# Substitutions in a nanobody against a methyltransferase

The target was a methyltransferase from a mine drainage metagenome.

Target sequence: MEGEKEYISLNGRINRFTIYSADLSKCERSAVVLPAARRIEGTADELSYDHAEKPGRFLVMPDPALLMAKLVNSSFDPSVFKVFEKDERRLVLTSDIMPKDPETCESFELISFSSASGIRDELESLKPGKVVPRFSLDPDQYYEYARSLVDPLWVGESVYLFKNGDSIALARKIN

Starting nanobody, numbered sequentially rather than by an antibody scheme: EVQLVESGGGLVQAGGSLRLSCVASGITIGNRLMAWYRQPPGNERDWVATIDGSRTKYADSVKGRFTVSRDNAKNTLYLQMNSLEPEDTATYYCWDNPANIWGQGTLVTVSS

Structure prediction before any mutation:
């Protein structure tokens, strides 16, 4: 008989995995998000979100402890959130309502959603000091791509990029 | 019933020291992940320090001044606070991860 599987993150990175004996267990799965001290308990569930072709007002990346514990469905209401992009390493949800507990995720406010070819005009208007792609790139290409999108003289706030097919969402980080 | 009770708070002048205690009942604190938090007046609760087994971690604002420790014989978690500043004024809480419980807090006031 297996006990509780506990996944702990610290500052957005998986820190520890623990299996409790049955007599110490409180639940099937738990996710602990540190330093915020958010402990979420439940039963593992597979993702059951509809796919969004267009982003809502917000883009949300659940904490890796929730992903590993398979507690995303119970933590982010599928009637409110949809999947914007997903791969083996990442999940991006989107919504028109802020998450109930922003300490359990990274949250971003949408600036624009346009073709990949059109993002340079948007970035020239925003003049961000840094651009952060939040989609998969070959490691050899990631640094060069991000650097190619900014001018060293730009000093605006950082902008985050999310991909959906041939389109890119530009967003600013909220928390 | 699992309980955590903080004590040791009070009024202290800047530069002074206090040691907070968190006595646990209904659980054995052992090597559990436990932590200290604080809530300044009118503000949100902030993380202060974590102890997990023998490993400790601290918020940048308290590193070098605060030390978290525990005494398993007394089933007690401690926070030693040195070189106190007015910005350390807050209600201090302990938290136990496995039980997911908080104490009621102890008030620390640091005067200038």

Nothing was measured at the bench: all structures and effects on binding were computational predictions.

## Variant 1: P98V

P98V, in the binder's CDR3, gave a predicted loss. Pro98 had only grazed the target's Tyr20, Lys26, Arg39 and Glu41, and the valine variant could not be placed reliably. Proline restricts the backbone, so it may have helped by shaping the loop.

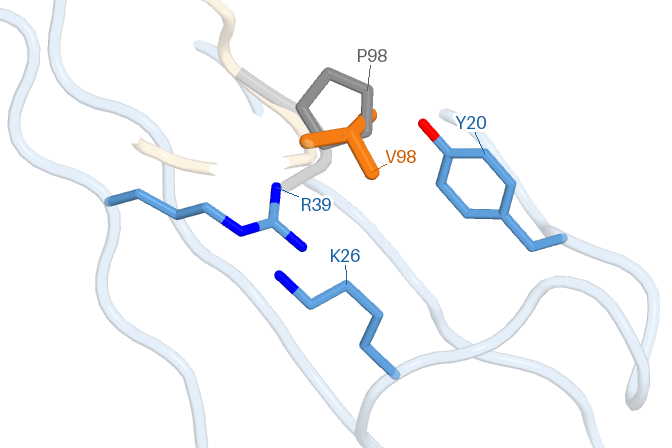
P98V beside target Tyr20, Lys26 and Arg39, with the old side chain gray, the new one orange and target residues blue. The close-ups each come from a single predicted structure, whose polar contacts are dashed; the text follows the consensus of the predictions, so the two can differ.

## Variant 2: D52V and P98I

For D52V in CDR2 with P98I in CDR3, the predicted effect was negative. Asp52 had formed a salt bridge with target Arg16, whereas valine found no lasting partner. Ile98 lay against target Lys26 and hydrogen-bonded to it through its own backbone, and binder Trp47 gained contact with target Leu10. These additions apparently did not make up for losing the salt bridge, the proline or both.

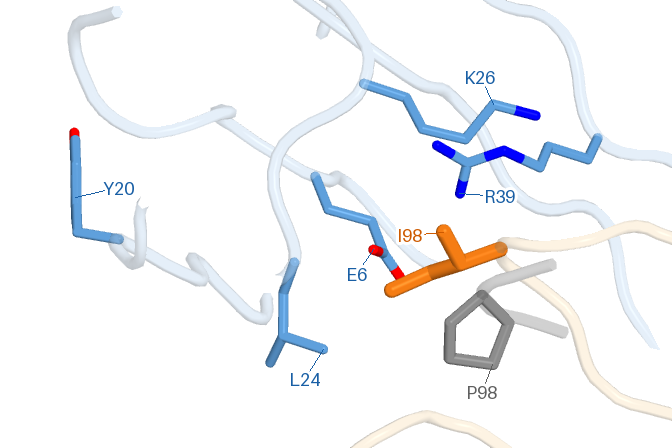
P98I with target Glu6, Tyr20, Leu24, Lys26 and Arg39.

## Variant 3: N97I

N97I in CDR3 was expected to reduce affinity sharply. Asn97 had hydrogen-bonded to the target's Glu6 and Arg39 while resting against Val32; with isoleucine, no dependable binding mode emerged. A hydrocarbon side chain cannot make those bonds, which may have mattered in the starting design's arrangement.

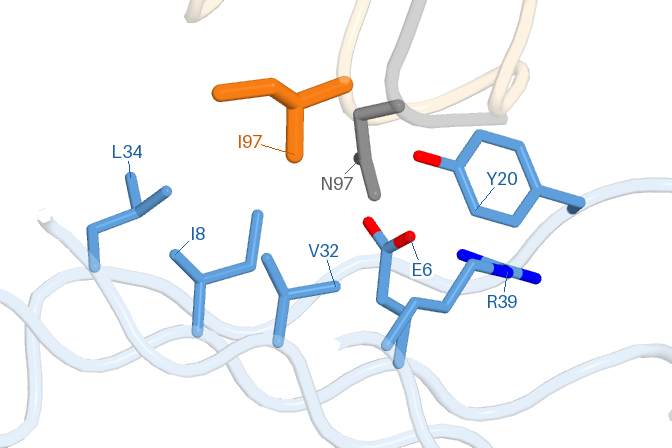
N97I among target residues including Glu6, Val32 and Arg39.

## Variant 4: N97E

N97E, at the same position, produced a large predicted loss and left the complex uncertain. Asparagine's amide can both donate a hydrogen bond to target Glu6 and accept one from target Arg39. Glutamate is longer, cannot donate when charged, and might have been repelled by Glu6.

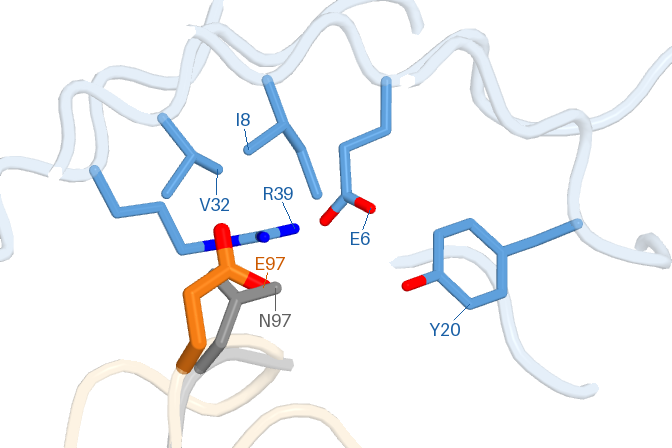
N97E laid onto the earlier design's pose, near target Glu6, Val32 and Arg39.

## Variant 5: N100D

The predicted effect of N100D in CDR3 was strongly negative. Asn100 had rested against target Arg39, so aspartate might seem a natural charge partner, yet the variant had no trustworthy placement. The contacts did not explain this result.

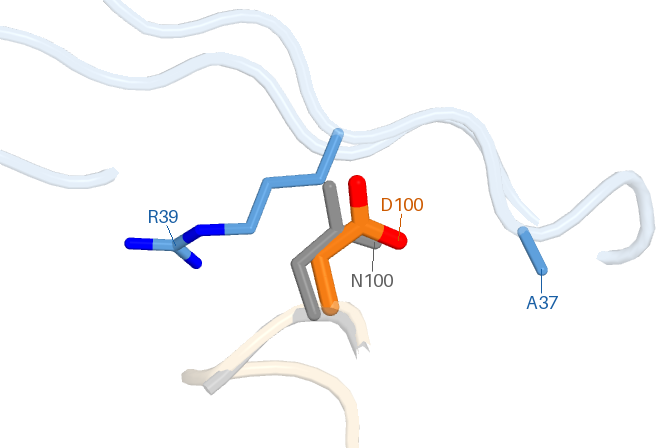
N100D laid onto the earlier design's pose, beside target Ala37 and Arg39.

## Variant 6: W95Y

W95Y, at the start of CDR3, brought a large predicted loss. Trp95 had covered the target's Leu34 and Ala37, while tyrosine's contacts could not be established. Its smaller, more polar ring probably covered this nonpolar patch less well.

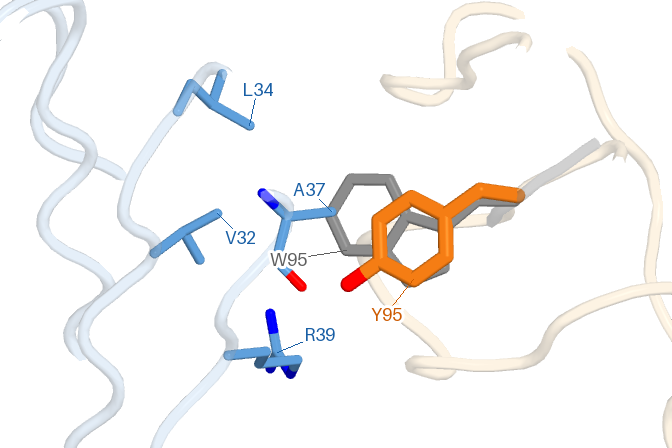
W95Y laid onto the earlier design's pose, with target Val32, Leu34, Ala37 and Arg39.

## Variant 7: L33I and D52A

Together, L33I in CDR1 and D52A in CDR2 were expected to reduce affinity greatly. Leu33 had touched the target's Ile8 and Leu34, and Asp52 had paired with its Arg16. The variant's orientation was unresolved. Branching nearer the backbone at position 33, removing the charge at 52, or both could have been responsible.

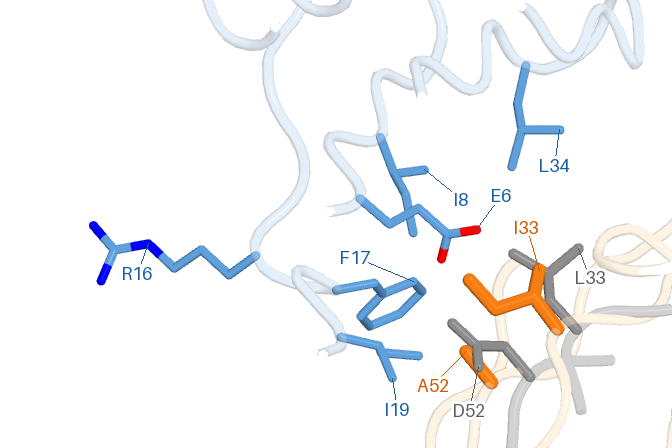
L33I and D52A with target residues including Ile8, Arg16 and Leu34.

## Variant 8: A99R

A99R in CDR3 brought a large predicted gain and entered the working design. Ala99 had made a backbone hydrogen bond to target Lys26; arginine instead put a positive charge near that lysine, which is ordinarily unfavorable.

Elsewhere, binder Arg32 in CDR1 gained salt bridges to the target's Glu4 and Glu6 and contact with its Tyr20, while binder Leu33 lost contact with target Leu34. The benefit may therefore have been indirect, a reason to inspect the whole interface after any substitution.

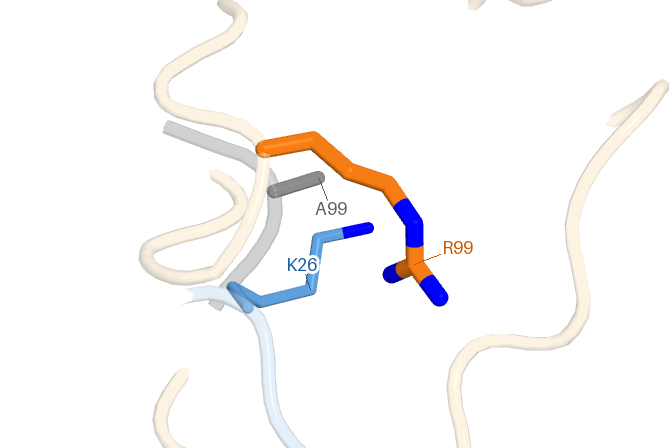
A99R beside target Lys26.

## Variant 9: D52Y

Against the working design, now carrying A99R, D52Y had a strongly negative predicted effect. Binder Asp52 had held target Arg16 through a salt bridge, a backbone hydrogen bond and close packing. The tyrosine variant could not be positioned with confidence. Like the valine and alanine variants, it was consistent with a need for negative charge here, though bulk may also have hurt.

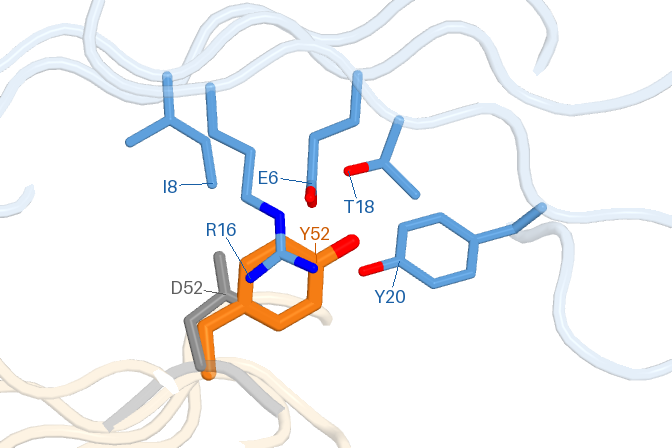
D52Y laid onto the earlier design's pose, near target Ile8, Arg16 and Thr18.

## Variant 10: R32I and N97M

Combining R32I in CDR1 with N97M in CDR3 led to a large predicted loss. Arg32, although close to the target's positive Arg39, had bridged to its Glu4 and Glu6, touched Tyr20 and hydrogen-bonded to the Leu24 backbone. Asn97 had bonded to target Glu6 and Arg39. Neither nonpolar replacement could reproduce that polar network, and no reliable complex emerged to suggest which mattered more.

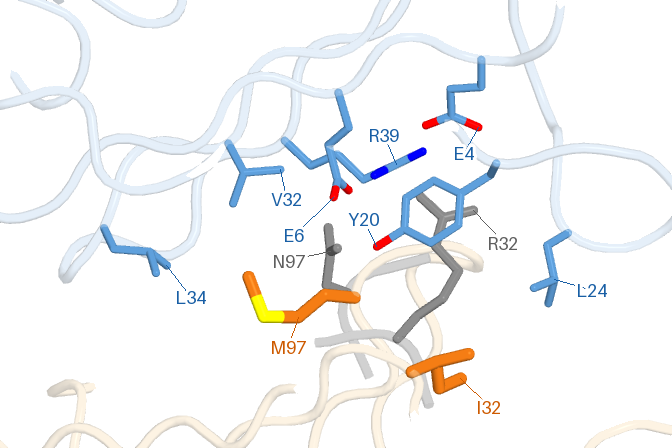
R32I and N97M with target residues including Glu4, Glu6, Tyr20 and Arg39.

## Variant 11: R55I and K57W

R55I and K57W, both in CDR2, were expected to enhance affinity, and both joined A99R in the working design. Arg55 had sat near the like-charged target Arg16, whereas Ile55 made no persistent contact. Lys57 had touched only target Leu10, but tryptophan spread across Leu10, Leu34 and Pro35. Relief of repulsion and broader nonpolar burial were both plausible contributors, and neither was tested alone.

The binder also shifted. Its Leu33 regained target Leu34, its Tyr37 hydrogen-bonded to the backbone of target Ala37, and its Trp47 met target Ala36. Binder Arg32 gave up its contacts with target Glu4, Glu6 and Tyr20.

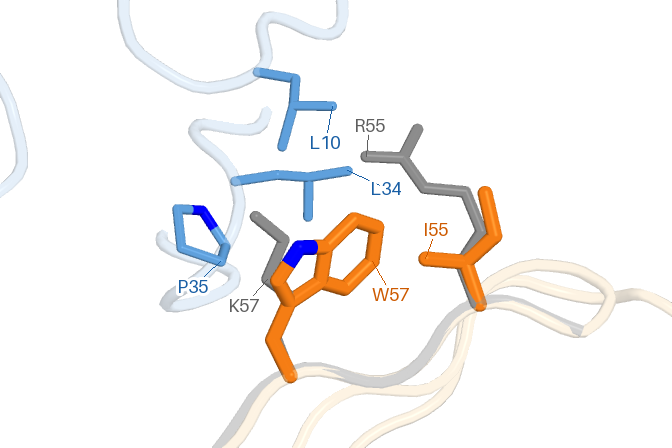
K57W and R55I, with the old binder laid onto the new pose, and target Leu10, Leu34 and Pro35.

## Variant 12: L33Y

A large predicted loss followed L33Y in CDR1. Leu33 had nestled against target Leu34, and the tyrosine variant found no convincing fit. A rigid aromatic ring may have been too bulky for that space.

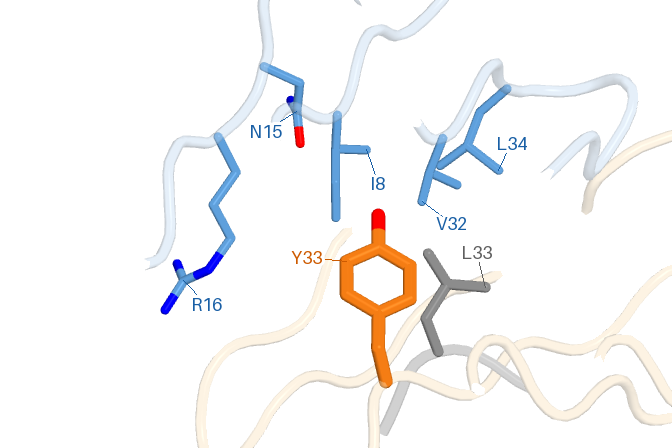
L33Y among target residues including Ile8, Arg16 and Leu34.

## Variant 13: L33F

L33F was expected to reduce affinity markedly. Phenylalanine kept the nonpolar character suited to target Leu34, yet the binding geometry again became uncertain. Since it lacks tyrosine's hydroxyl, the two results pointed toward size or shape as the difficulty.

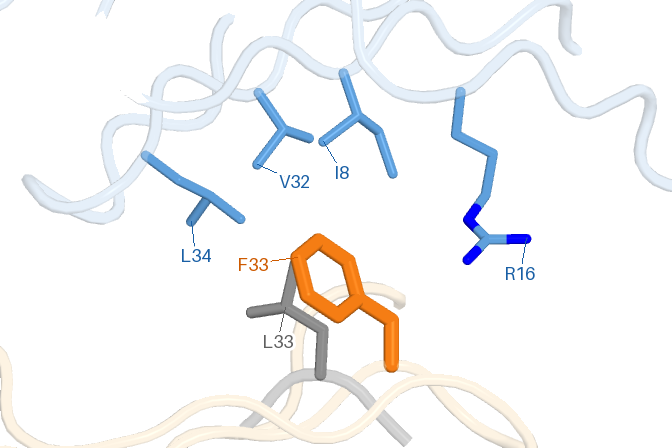
L33F with target Ile8, Arg16, Val32 and Leu34.

## Variant 14: A35I and R99L

With A35I in CDR1 and R99L in CDR3, the predicted effect was strongly negative. Ala35 had only brushed target Ala37. Arg99, still near target Lys26, had hydrogen-bonded to the backbone of target Leu24 in the working design. The new contacts could not be determined; crowding at position 35 or loss of arginine's bond could each have contributed.

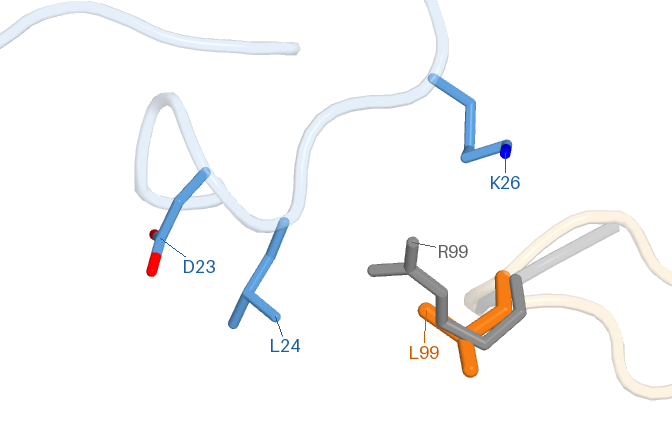
R99L laid onto the earlier design's pose, beside target Asp23, Leu24 and Lys26.

## Variant 15: R32S and N97I

R32S with N97I left predicted affinity essentially unchanged, and the pair was not carried forward. Neither arginine nor serine at binder position 32 engaged the target steadily. Ile97 lost asparagine's side-chain hydrogen bonds to target Glu6 and Arg39, but kept the backbone bond to Arg39 and lay against Val32 and Arg39. Binder Tyr37 gained a hydrogen bond to target Arg38, and binder Arg99 was no longer close to target Lys26.

These changes may have offset the missing bonds. N97I alone had caused a large predicted loss in the starting design, so its effect apparently depended on the surrounding sequence and pose.

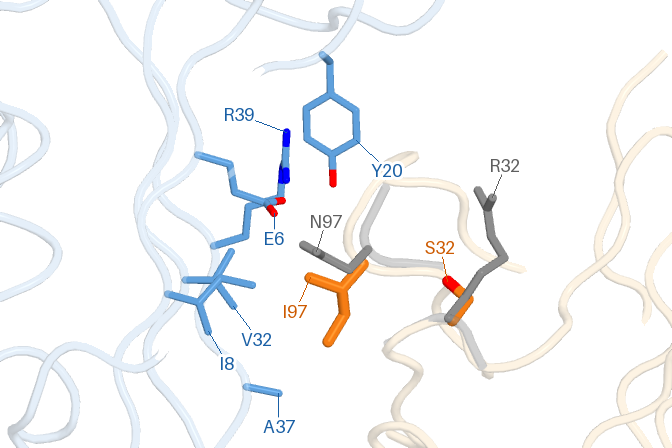
N97I and R32S with target residues including Glu6, Val32 and Arg39.

## Variant 16: L33F and N97Y

Pairing L33F with N97Y gave a large predicted loss. Leu33 had contacted target Leu34, and Asn97 had bonded to target Glu6 and Arg39; with both made aromatic, no credible arrangement appeared. L33F had been damaging alone, so little could be inferred about Tyr97.

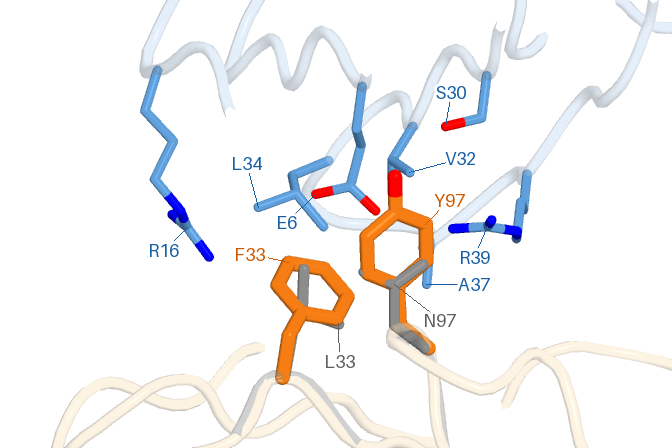
N97Y and L33F laid onto the earlier design's pose, near target Glu6, Leu34 and Arg39.

## The final design and what the target favored

The best design was variant 11, carrying R55I, K57W and A99R. It showed a large predicted gain over the start and a confidently modelled interface.

Final sequence: EVQLVESGGGLVQAGGSLRLSCVASGITIGNRLMAWYRQPPGNERDWVATIDGSITWYADSVKGRFTVSRDNAKNTLYLQMNSLEPEDTATYYCWDNPRNIWGQGTLVTVSS

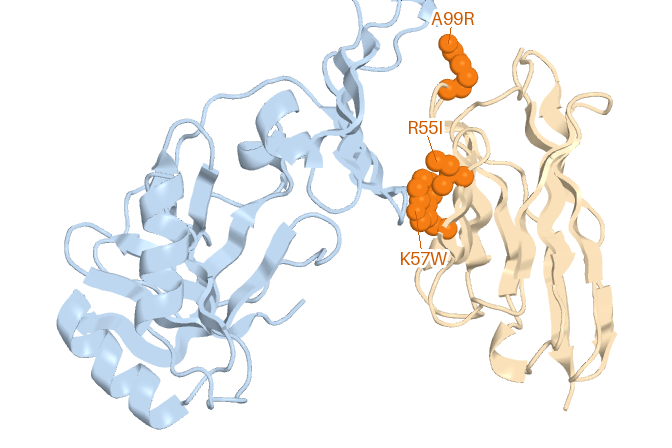
The whole final complex, with the target pale blue, the binder pale orange and side chains that differ from the start as orange spheres.

The predictions favored nonpolar coverage of the target's Leu10 and its stretch from Leu34 to Ala37, supplied by binder Leu33, Trp47, Trp57 and Trp95. Binder Tyr37 and Thr50 added hydrogen bonds to the backbone of that stretch.

Around this patch, they favored matched polar groups: binder Asp52 opposite target Arg16, Asn97 bonding to target Glu6 and Arg39, and Asn100 resting on target Arg39 while bonding to Glu41. The binder's CDR3 also fared best with Pro98 against target Tyr20 and Arg99 reaching the target's Leu24 backbone. Removing the positive charge at binder position 55 may have helped too.

On the binder, the predictions argued against aromatic rings at 33, tyrosine at 95, acidic side chains at 97 or 100, and replacing Asp52 or Pro98. Isoleucine at 97 was tolerated only in the later design, alongside R32S, and offered no predicted advantage.